A leucine, set in a helix crowded with arginines, marks out the site on our target, a plasmid stabilization protein from Brevundimonas. What should a binder offer such a surface? Every structure and binding effect discussed here is computed, and none is measured.

The target sequence is: MRVVFSRGCETDLEQIADHIAKDSPRRALSFVRELRVAARALAREPESRPKATFDPRIRRSVYGAYNLYYAVLPGELRFLAIIHGSRADDAVLFDLVKR

The starting minibinder, 83 residues long, is: MVSDEEINAFIRRYLRGDFGEVLELAFDFLEENYDKMTPDELKVQFRKAYERHALDNGEDYDDIDFEAADEVLTFVYKVLYGQ

This is the structural model for those sequences.
């Protein structure tokens, strides 16, 4: 099963990595790697995590302080957003999924 | 030592494409091999590893972006093992 990051999710990754890099550029790079490793692990068990309350087609996984939102599609695990857990407002998440 | 600005520029450049596979392969390759050969030798051997990976996944040889492989490996090496 392929792992695919949507354009919005890629923007999320960029912003998170920029934030971490202010304190530790090495940690920013390793975080991006760790996140992709976690995404591949989810692709091996695509239905292992609970569905999001705002959309039953979307699943949510936690990595550190961040929530990963993804959809299980034919042959593909598509990551839609990566959002800090303190900022996960249902209304914001609902609008993100409409993209 | 790599500056914060260089890290940020690299991250922006590579997050938007098929960045994950090249980056992951470079990390894995360097974790195994960084102390076994010179940086120039690492680039040569990583090109071969990246070529094998791409061909095994059905890419045409003429479509393999060896320049991206060189750039990513060199940068990751510099960040992790550079002074």
């Amino acid at each position: 099963m392929r792992v695919v990051f949507s354009r919005g999710c890629e923007t999320d990754l960029e912003q998170i990595a920029d934030h971490i890099a202010k304190d530790s550029p090495r940690r920013a790079l390793s975080f991006v790697r760790e996140l992709r490793v976690a995404a591949r692990a989810l692709a091996r068990e695509p239905e292992s995590r609970p569905k999001a309350t705002f959309d039953p087609r979307i699943r949510r996984s936690v990595y550190g302080a961040y929530n990963l939102y993804y959809a299980v599609l034919p042959g593909e695990l598509r990551f839609l957003a990566i959002i800090h857990g303190s900022r996960a407002d249902d209304a914001v998440l609902f609008d993100l999924v409409k993209r | 030592m790599v500056s914060d600005e260089e890290i940020n520029a690299f991250i922006r450049r590579y997050l938007r494409g098929d960045f994950g596979e090249v980056l992951e392969l470079a990390f894995d390759f360097l974790e195994e091999n960084y102390d076994k050969m010179t940086p120039d030798e690492l680039k040569v051997q990583f090109r071969k590893a990246y070529e094998r990976h791409a061909l095994d996944n059905g890419e045409d040889y003429d479509d393999i972006d060896f320049e991206a492989a060189d750039e990513v490996l060199t940068f990751v090496y510099k960040v992790l093992y550079g002074q």

This design has no reliably predicted position on the target. Each trial mutates the parent, meaning the best design so far, and is compared with it.

What happens with L15Y, in the binder's first helix?

Result: It underperforms the parent in silico and is discarded. Tyrosine replaces an aliphatic side chain with a larger, hydroxyl-bearing ring, but neither design docks convincingly, so contacts cannot explain the loss.

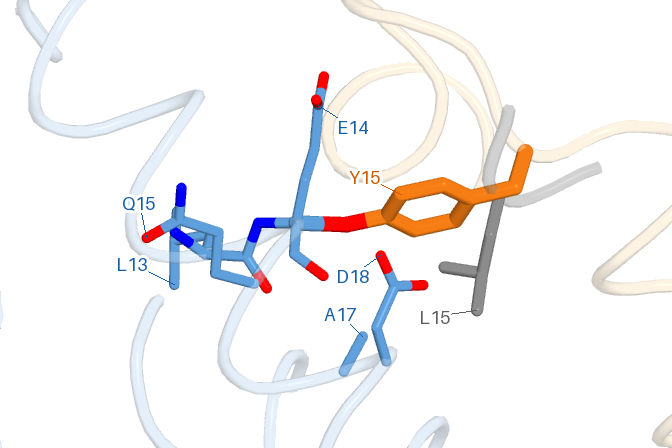
L15Y, with the old binder laid onto the new pose, showing the old side chain in gray, the new in orange and target Leu13, Glu14 and Asp18 in blue. Here and below, any dashes link polar atoms that lie close in one sampled model; the discussion ignores those that don't recur across predictions.

What about I11M, one turn earlier?

Result: Predicted stability is essentially unchanged, and the parent stays. The flexible methionine does find a modelled seat against target Pro25, Ala28 and Leu29, a nonpolar patch suited to its chemistry, but that brings no overall advantage.

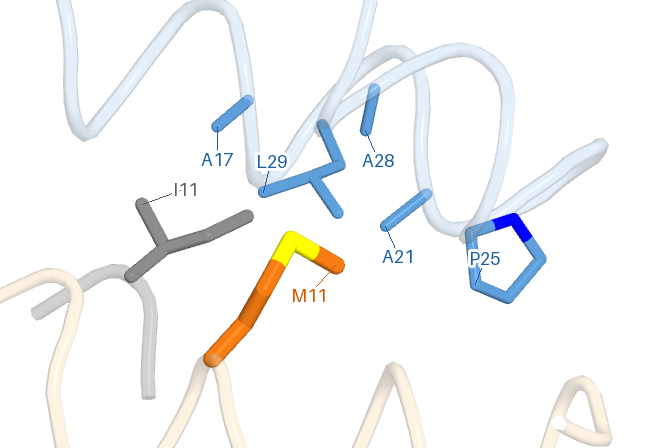
I11M beside target Pro25, Ala28 and Leu29.

How does the first helix take I7Y+L15R?

Result: The pair is predicted to destabilize the complex and is dropped. Two aliphatic residues give way to an aromatic ring and a positive charge. Without a trustworthy pose before or after, we cannot trace the cause.

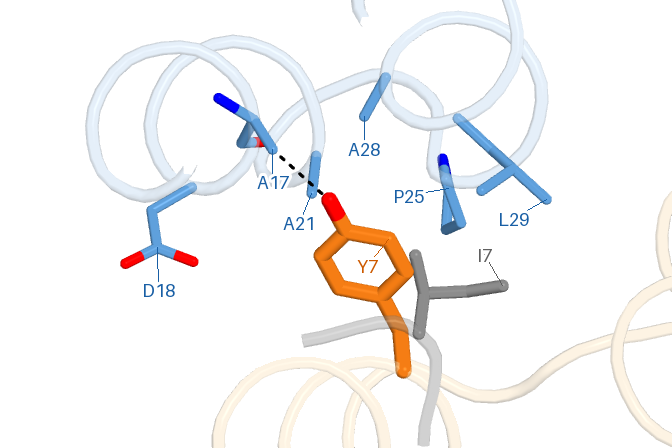
I7Y with target Ala21, Pro25 and Leu29.

Suppose the mutation is I7V, which removes a single carbon?

Result: This variant far outperforms the starting design in silico and becomes the parent. The binder now has a defined pose, with its Val7 resting on target Pro25. Valine keeps isoleucine's branched, nonpolar character, and its shorter reach plausibly lets the helix settle against the rigid proline ring.

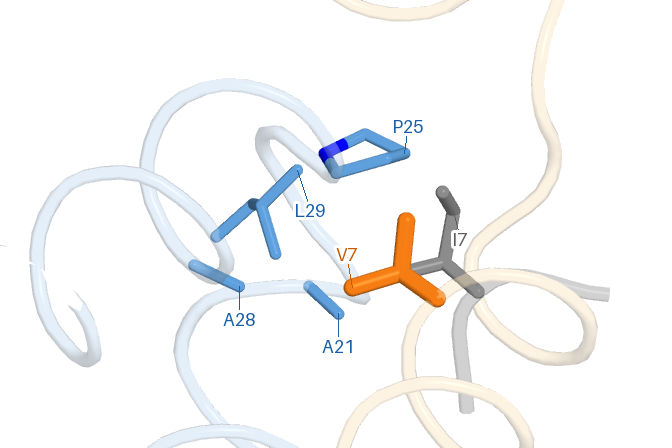
I7V near target Ala21, Pro25, Ala28 and Leu29.

What does L15M do in this setting?

Result: It is predicted to destabilize the complex severely, so leucine stays. In the parent, binder Leu15 lies against target Val32 and makes a backbone hydrogen bond to target Arg36. Methionine only grazes both. The two side chains are similarly hydrophobic, which suggests that leucine's branched shape matters here.

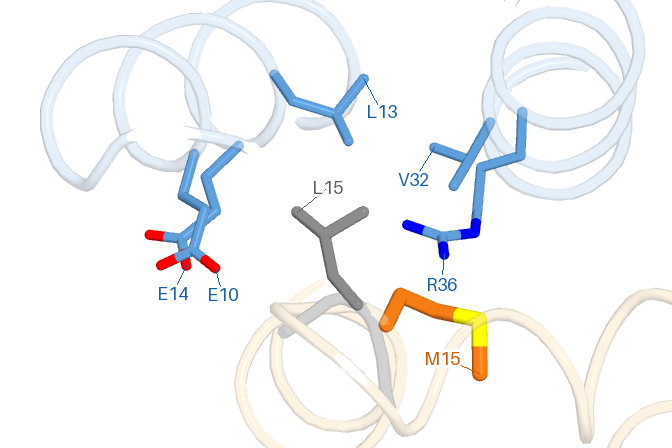
L15M with target Leu13, Val32 and Arg36.

And L15M+P39L, which also alters the binder's third helix?

Result: The combination greatly underperforms in silico and is set aside. Binder Pro39 has no lasting contact with the target, whereas Leu15 engages target Val32 and Arg36, and the variant cannot be placed reliably. L15M already does poorly alone, and P39L evidently fails to rescue it.

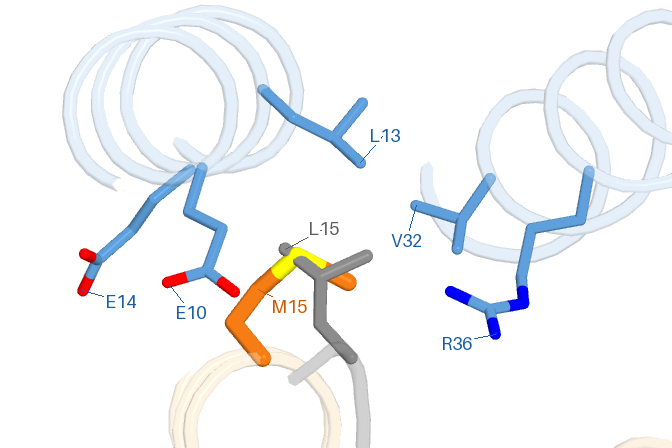
L15M, from the double mutant, with target Val32 and Arg36.

What follows from V76I, an extra carbon in the fourth helix?

Result: The mutation is predicted to destabilize the complex and is not kept. Binder Val76 just brushes target Leu29, while isoleucine holds no steady contact. Elsewhere, binder Ile11 and Tyr14 gain nonpolar contacts, but binder Asp4 and Asn8 stop packing against target Ala21 and Asp18, and binder Arg16 loses its salt bridge to target Glu14. The exchange appears unfavorable.

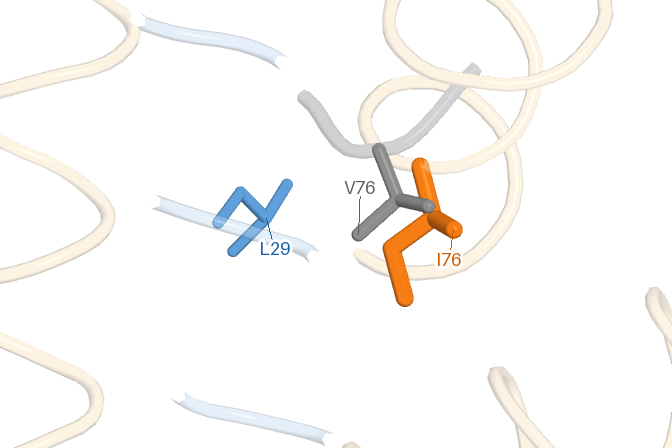
V76I and target Leu29.

What if G20W puts tryptophan in the loop after the first helix?

Result: It underperforms by a wide margin in silico, and glycine remains. Binder Gly20 lightly touches target Arg36, and with tryptophan there the pose becomes uncertain. The bulky ring may have no room, or the loop may be unable to bend as before.

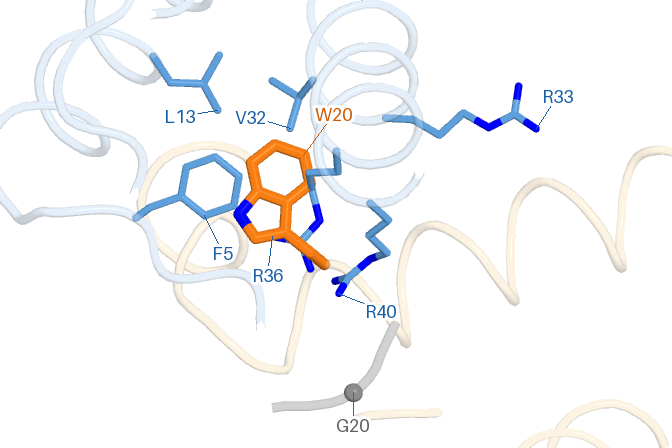
G20W laid onto the parent's pose, with target Val32, Arg33, Arg36 and Arg40.

How does G20A+V76I compare?

Result: The pair roughly matches the parent in silico and is not adopted. The pose shifts: binder Ala20 meets target Glu10 instead of Arg36, and binder Ile76 has no steady partner. Binder Asp4, Asn8 and Ile11 gather on target Pro25, while packing on target Ala21, Asp18 and Glu14 is lost. Since V76I alone does worse, alanine may compensate through this rearrangement.

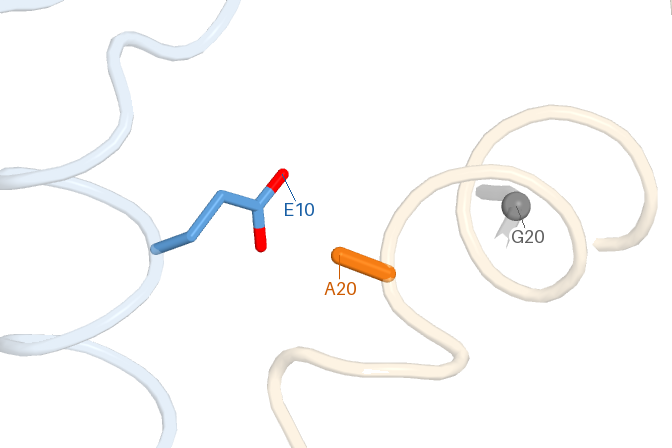
G20A beside target Glu10, with the old binder laid onto the new pose.

What comes of D4A+L80E, at opposite ends of the binder chain?

Result: Together they are predicted to stabilize the complex, and both enter the parent. In the first helix, Ala4 touches target Ala21 as aspartate did, now without a charge beside that methyl group. In the fourth, Glu80 keeps leucine's packing against target Arg26 and trades a backbone hydrogen bond for a salt bridge. Both changes make chemical sense, but this trial cannot divide the credit.

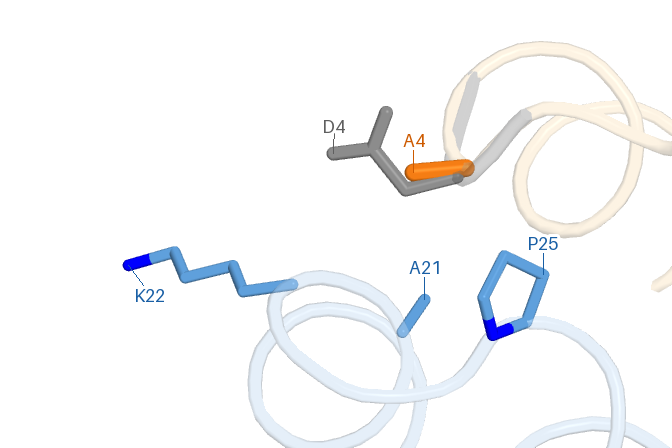
D4A with target Ala21, Lys22 and Pro25.

What about N8V, a polar-to-nonpolar swap in the first helix?

Result: In silico it underperforms, so asparagine is retained. Binder Asn8 both touches target Asp18 and hydrogen-bonds to it, whereas valine can only touch. Binder Arg12 also loses its salt bridge to that aspartate, although binder Val7 gains contact with target Leu29. The likely cost is a carboxylate deprived of polar partners.

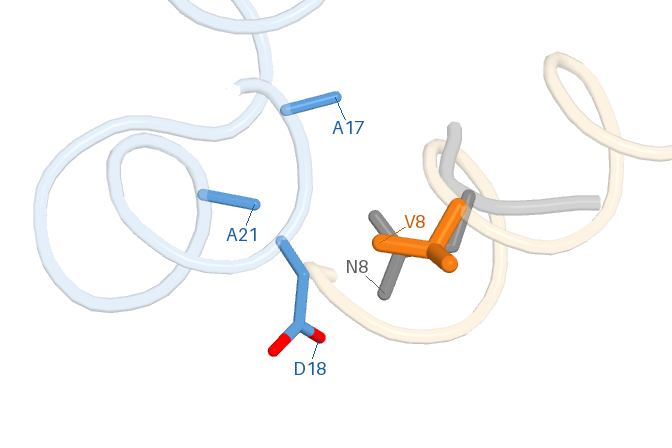
N8V near target Ala17, Asp18 and Ala21.

Where does V7N+G20I lead?

Result: It is predicted to destabilize the complex sharply and is rejected. The parent has Val7 on target Pro25 and a backbone hydrogen bond from Gly20 to target Arg36, while the variant has no dependable pose. A polar amide facing proline could be responsible, as could a bulky branched residue in the loop.

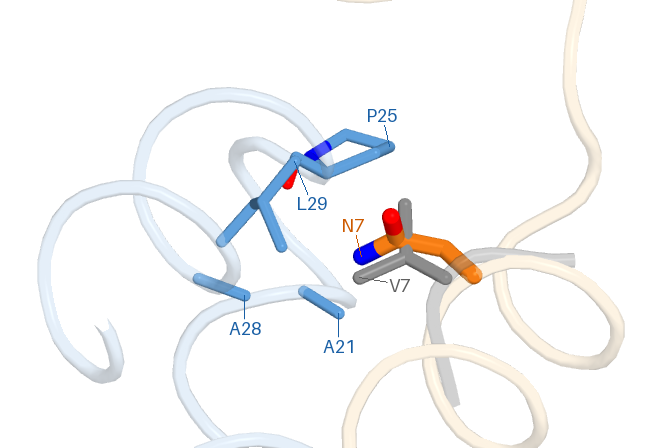
V7N laid onto the parent's pose, with target Ala21, Pro25 and Leu29.

What is the effect of R13K, which preserves a positive charge in the first helix?

Result: It outperforms the parent in silico and is carried forward. Neither arginine nor lysine at this position makes steady contact with the target. Nearby, binder Ile11 moves from target Val32 to Glu14, and binder Leu15 loses touch with target Leu13. The benefit may be indirect, and these contacts do not clearly explain it.

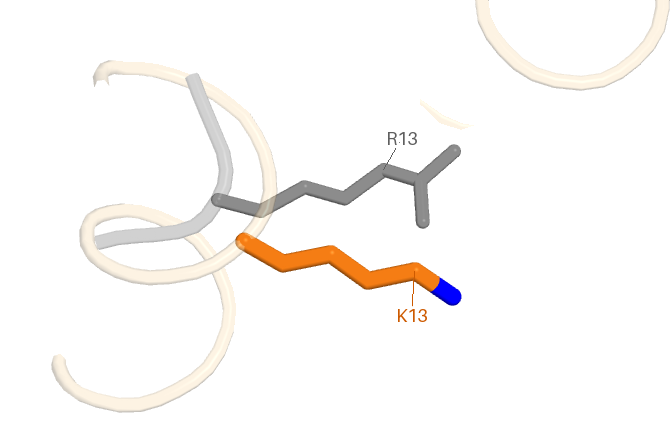
R13K, with no target residue near enough to be drawn.

How does V7L+E80D fare, lengthening one side chain and shortening another?

Result: The variant underperforms heavily in silico, leaving the parent in place. Binder Leu7 sits on target Ala17 rather than Pro25, and the pose shifts, parting binder Ala4 and Asn8 from target Ala21 and Asp18. Binder Asp80 still packs and pairs with target Arg26. The displaced first helix is a tempting explanation, but either mutation could contribute.

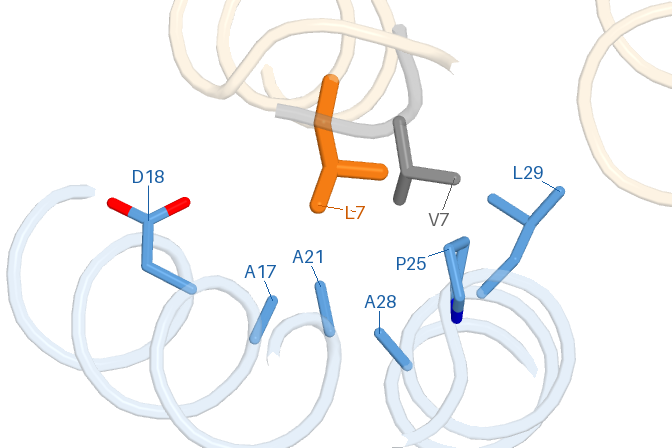
V7L with target Ala17, Ala21 and Pro25.

What happens when E24Q+D28E alters the second helix?

Result: The mutations are predicted to destabilize the complex greatly, and neither is kept. Binder Glu24 forms salt bridges with target Arg36 and Arg40, and binder Asp28 forms one with target Arg33. Neutral Gln24 lies against target Arg33, Val37 and Arg40 without pairing charges, and Glu28, though still acidic, finds no steady partner. The lost salt bridges probably explain the decline, with each mutation's share unknown.

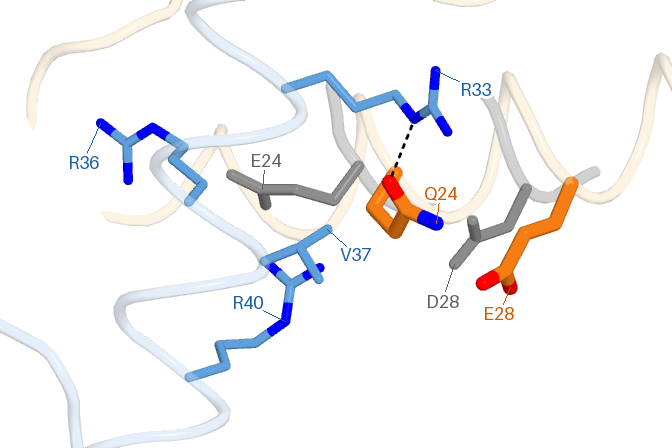
E24Q+D28E facing target Arg33, Arg36, Val37 and Arg40.

And E80D on its own?

Result: It strongly underperforms in silico, so glutamate stays. Binder Asp80 preserves the salt bridge to target Arg26 but no longer packs against it. Binder Ile11, Glu21 and Phe27 also lose packing on target Glu14, Arg40 and Ser30, respectively. Perhaps the shorter side chain reaches its partner only by pulling the interface out of line. This also means we cannot pin the V7L+E80D outcome on leucine.

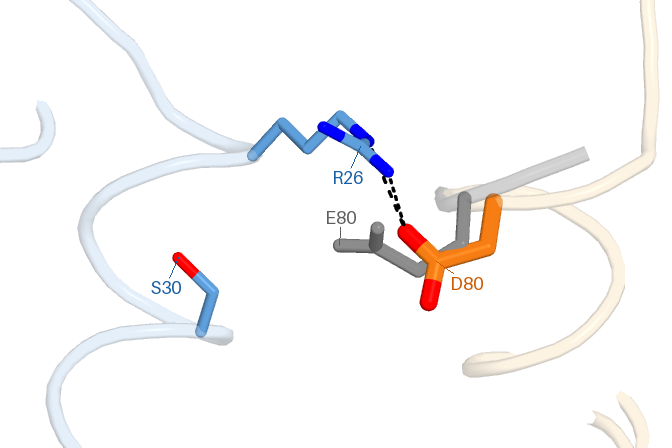
E80D beside target Arg26 and Ser30.

The best design overall carries D4A+I7V+R13K+L80E. It far outperforms the start in silico, and its interface is predicted with confidence.

Its sequence is: MVSAEEVNAFIRKYLRGDFGEVLELAFDFLEENYDKMTPDELKVQFRKAYERHALDNGEDYDDIDFEAADEVLTFVYKVEYGQ

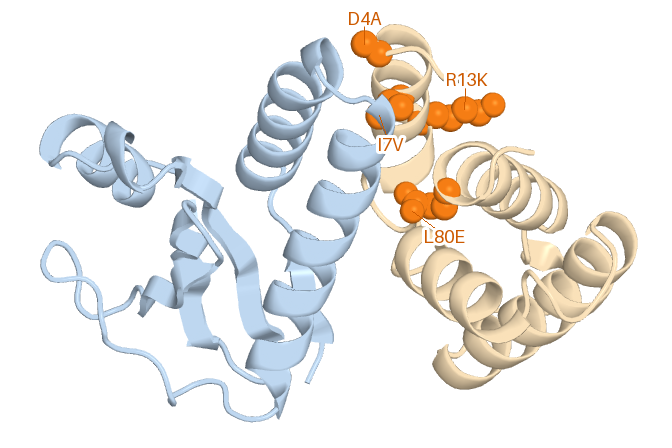
The whole final complex, with the target in pale blue, the binder in pale orange and the side chains that differ from the start as orange spheres.

So what does this target want from a binder? Along the binder's first helix, the predictions favor closely fitted nonpolar side chains, above all Val7 against target Pro25 and Leu15 beside target Arg36. Binder Ala4 suits target Ala21, though its benefit is seen only alongside Glu80, and binder Lys13 is preferred for no evident contact. The target's Leu29, our opening leucine, is covered in the model by binder Phe10, Leu23, Phe27, Phe75 and Val79, none of which these trials test.

Around that center, the predictions favor complementary polar groups. Binder Asn8, Arg12 and Arg16 answer the acidic patch of target Glu14 and Asp18. Binder Glu21, Glu24 and Asp28 meet the row of target Arg33, Arg36 and Arg40, while binder Glu80 offers target Arg26 both charge and reach. Binder position 20 is best kept small, with glycine hydrogen-bonding through its backbone to target Arg36 and Arg40.

The predictions disfavor bulk in that loop, methionine at binder position 15, isoleucine alone at 76, aspartate at 80, and removing polar partners from the target's charged residues. Even a conservative swap deserves care, because on this surface a single carbon can greatly change the computed outcome.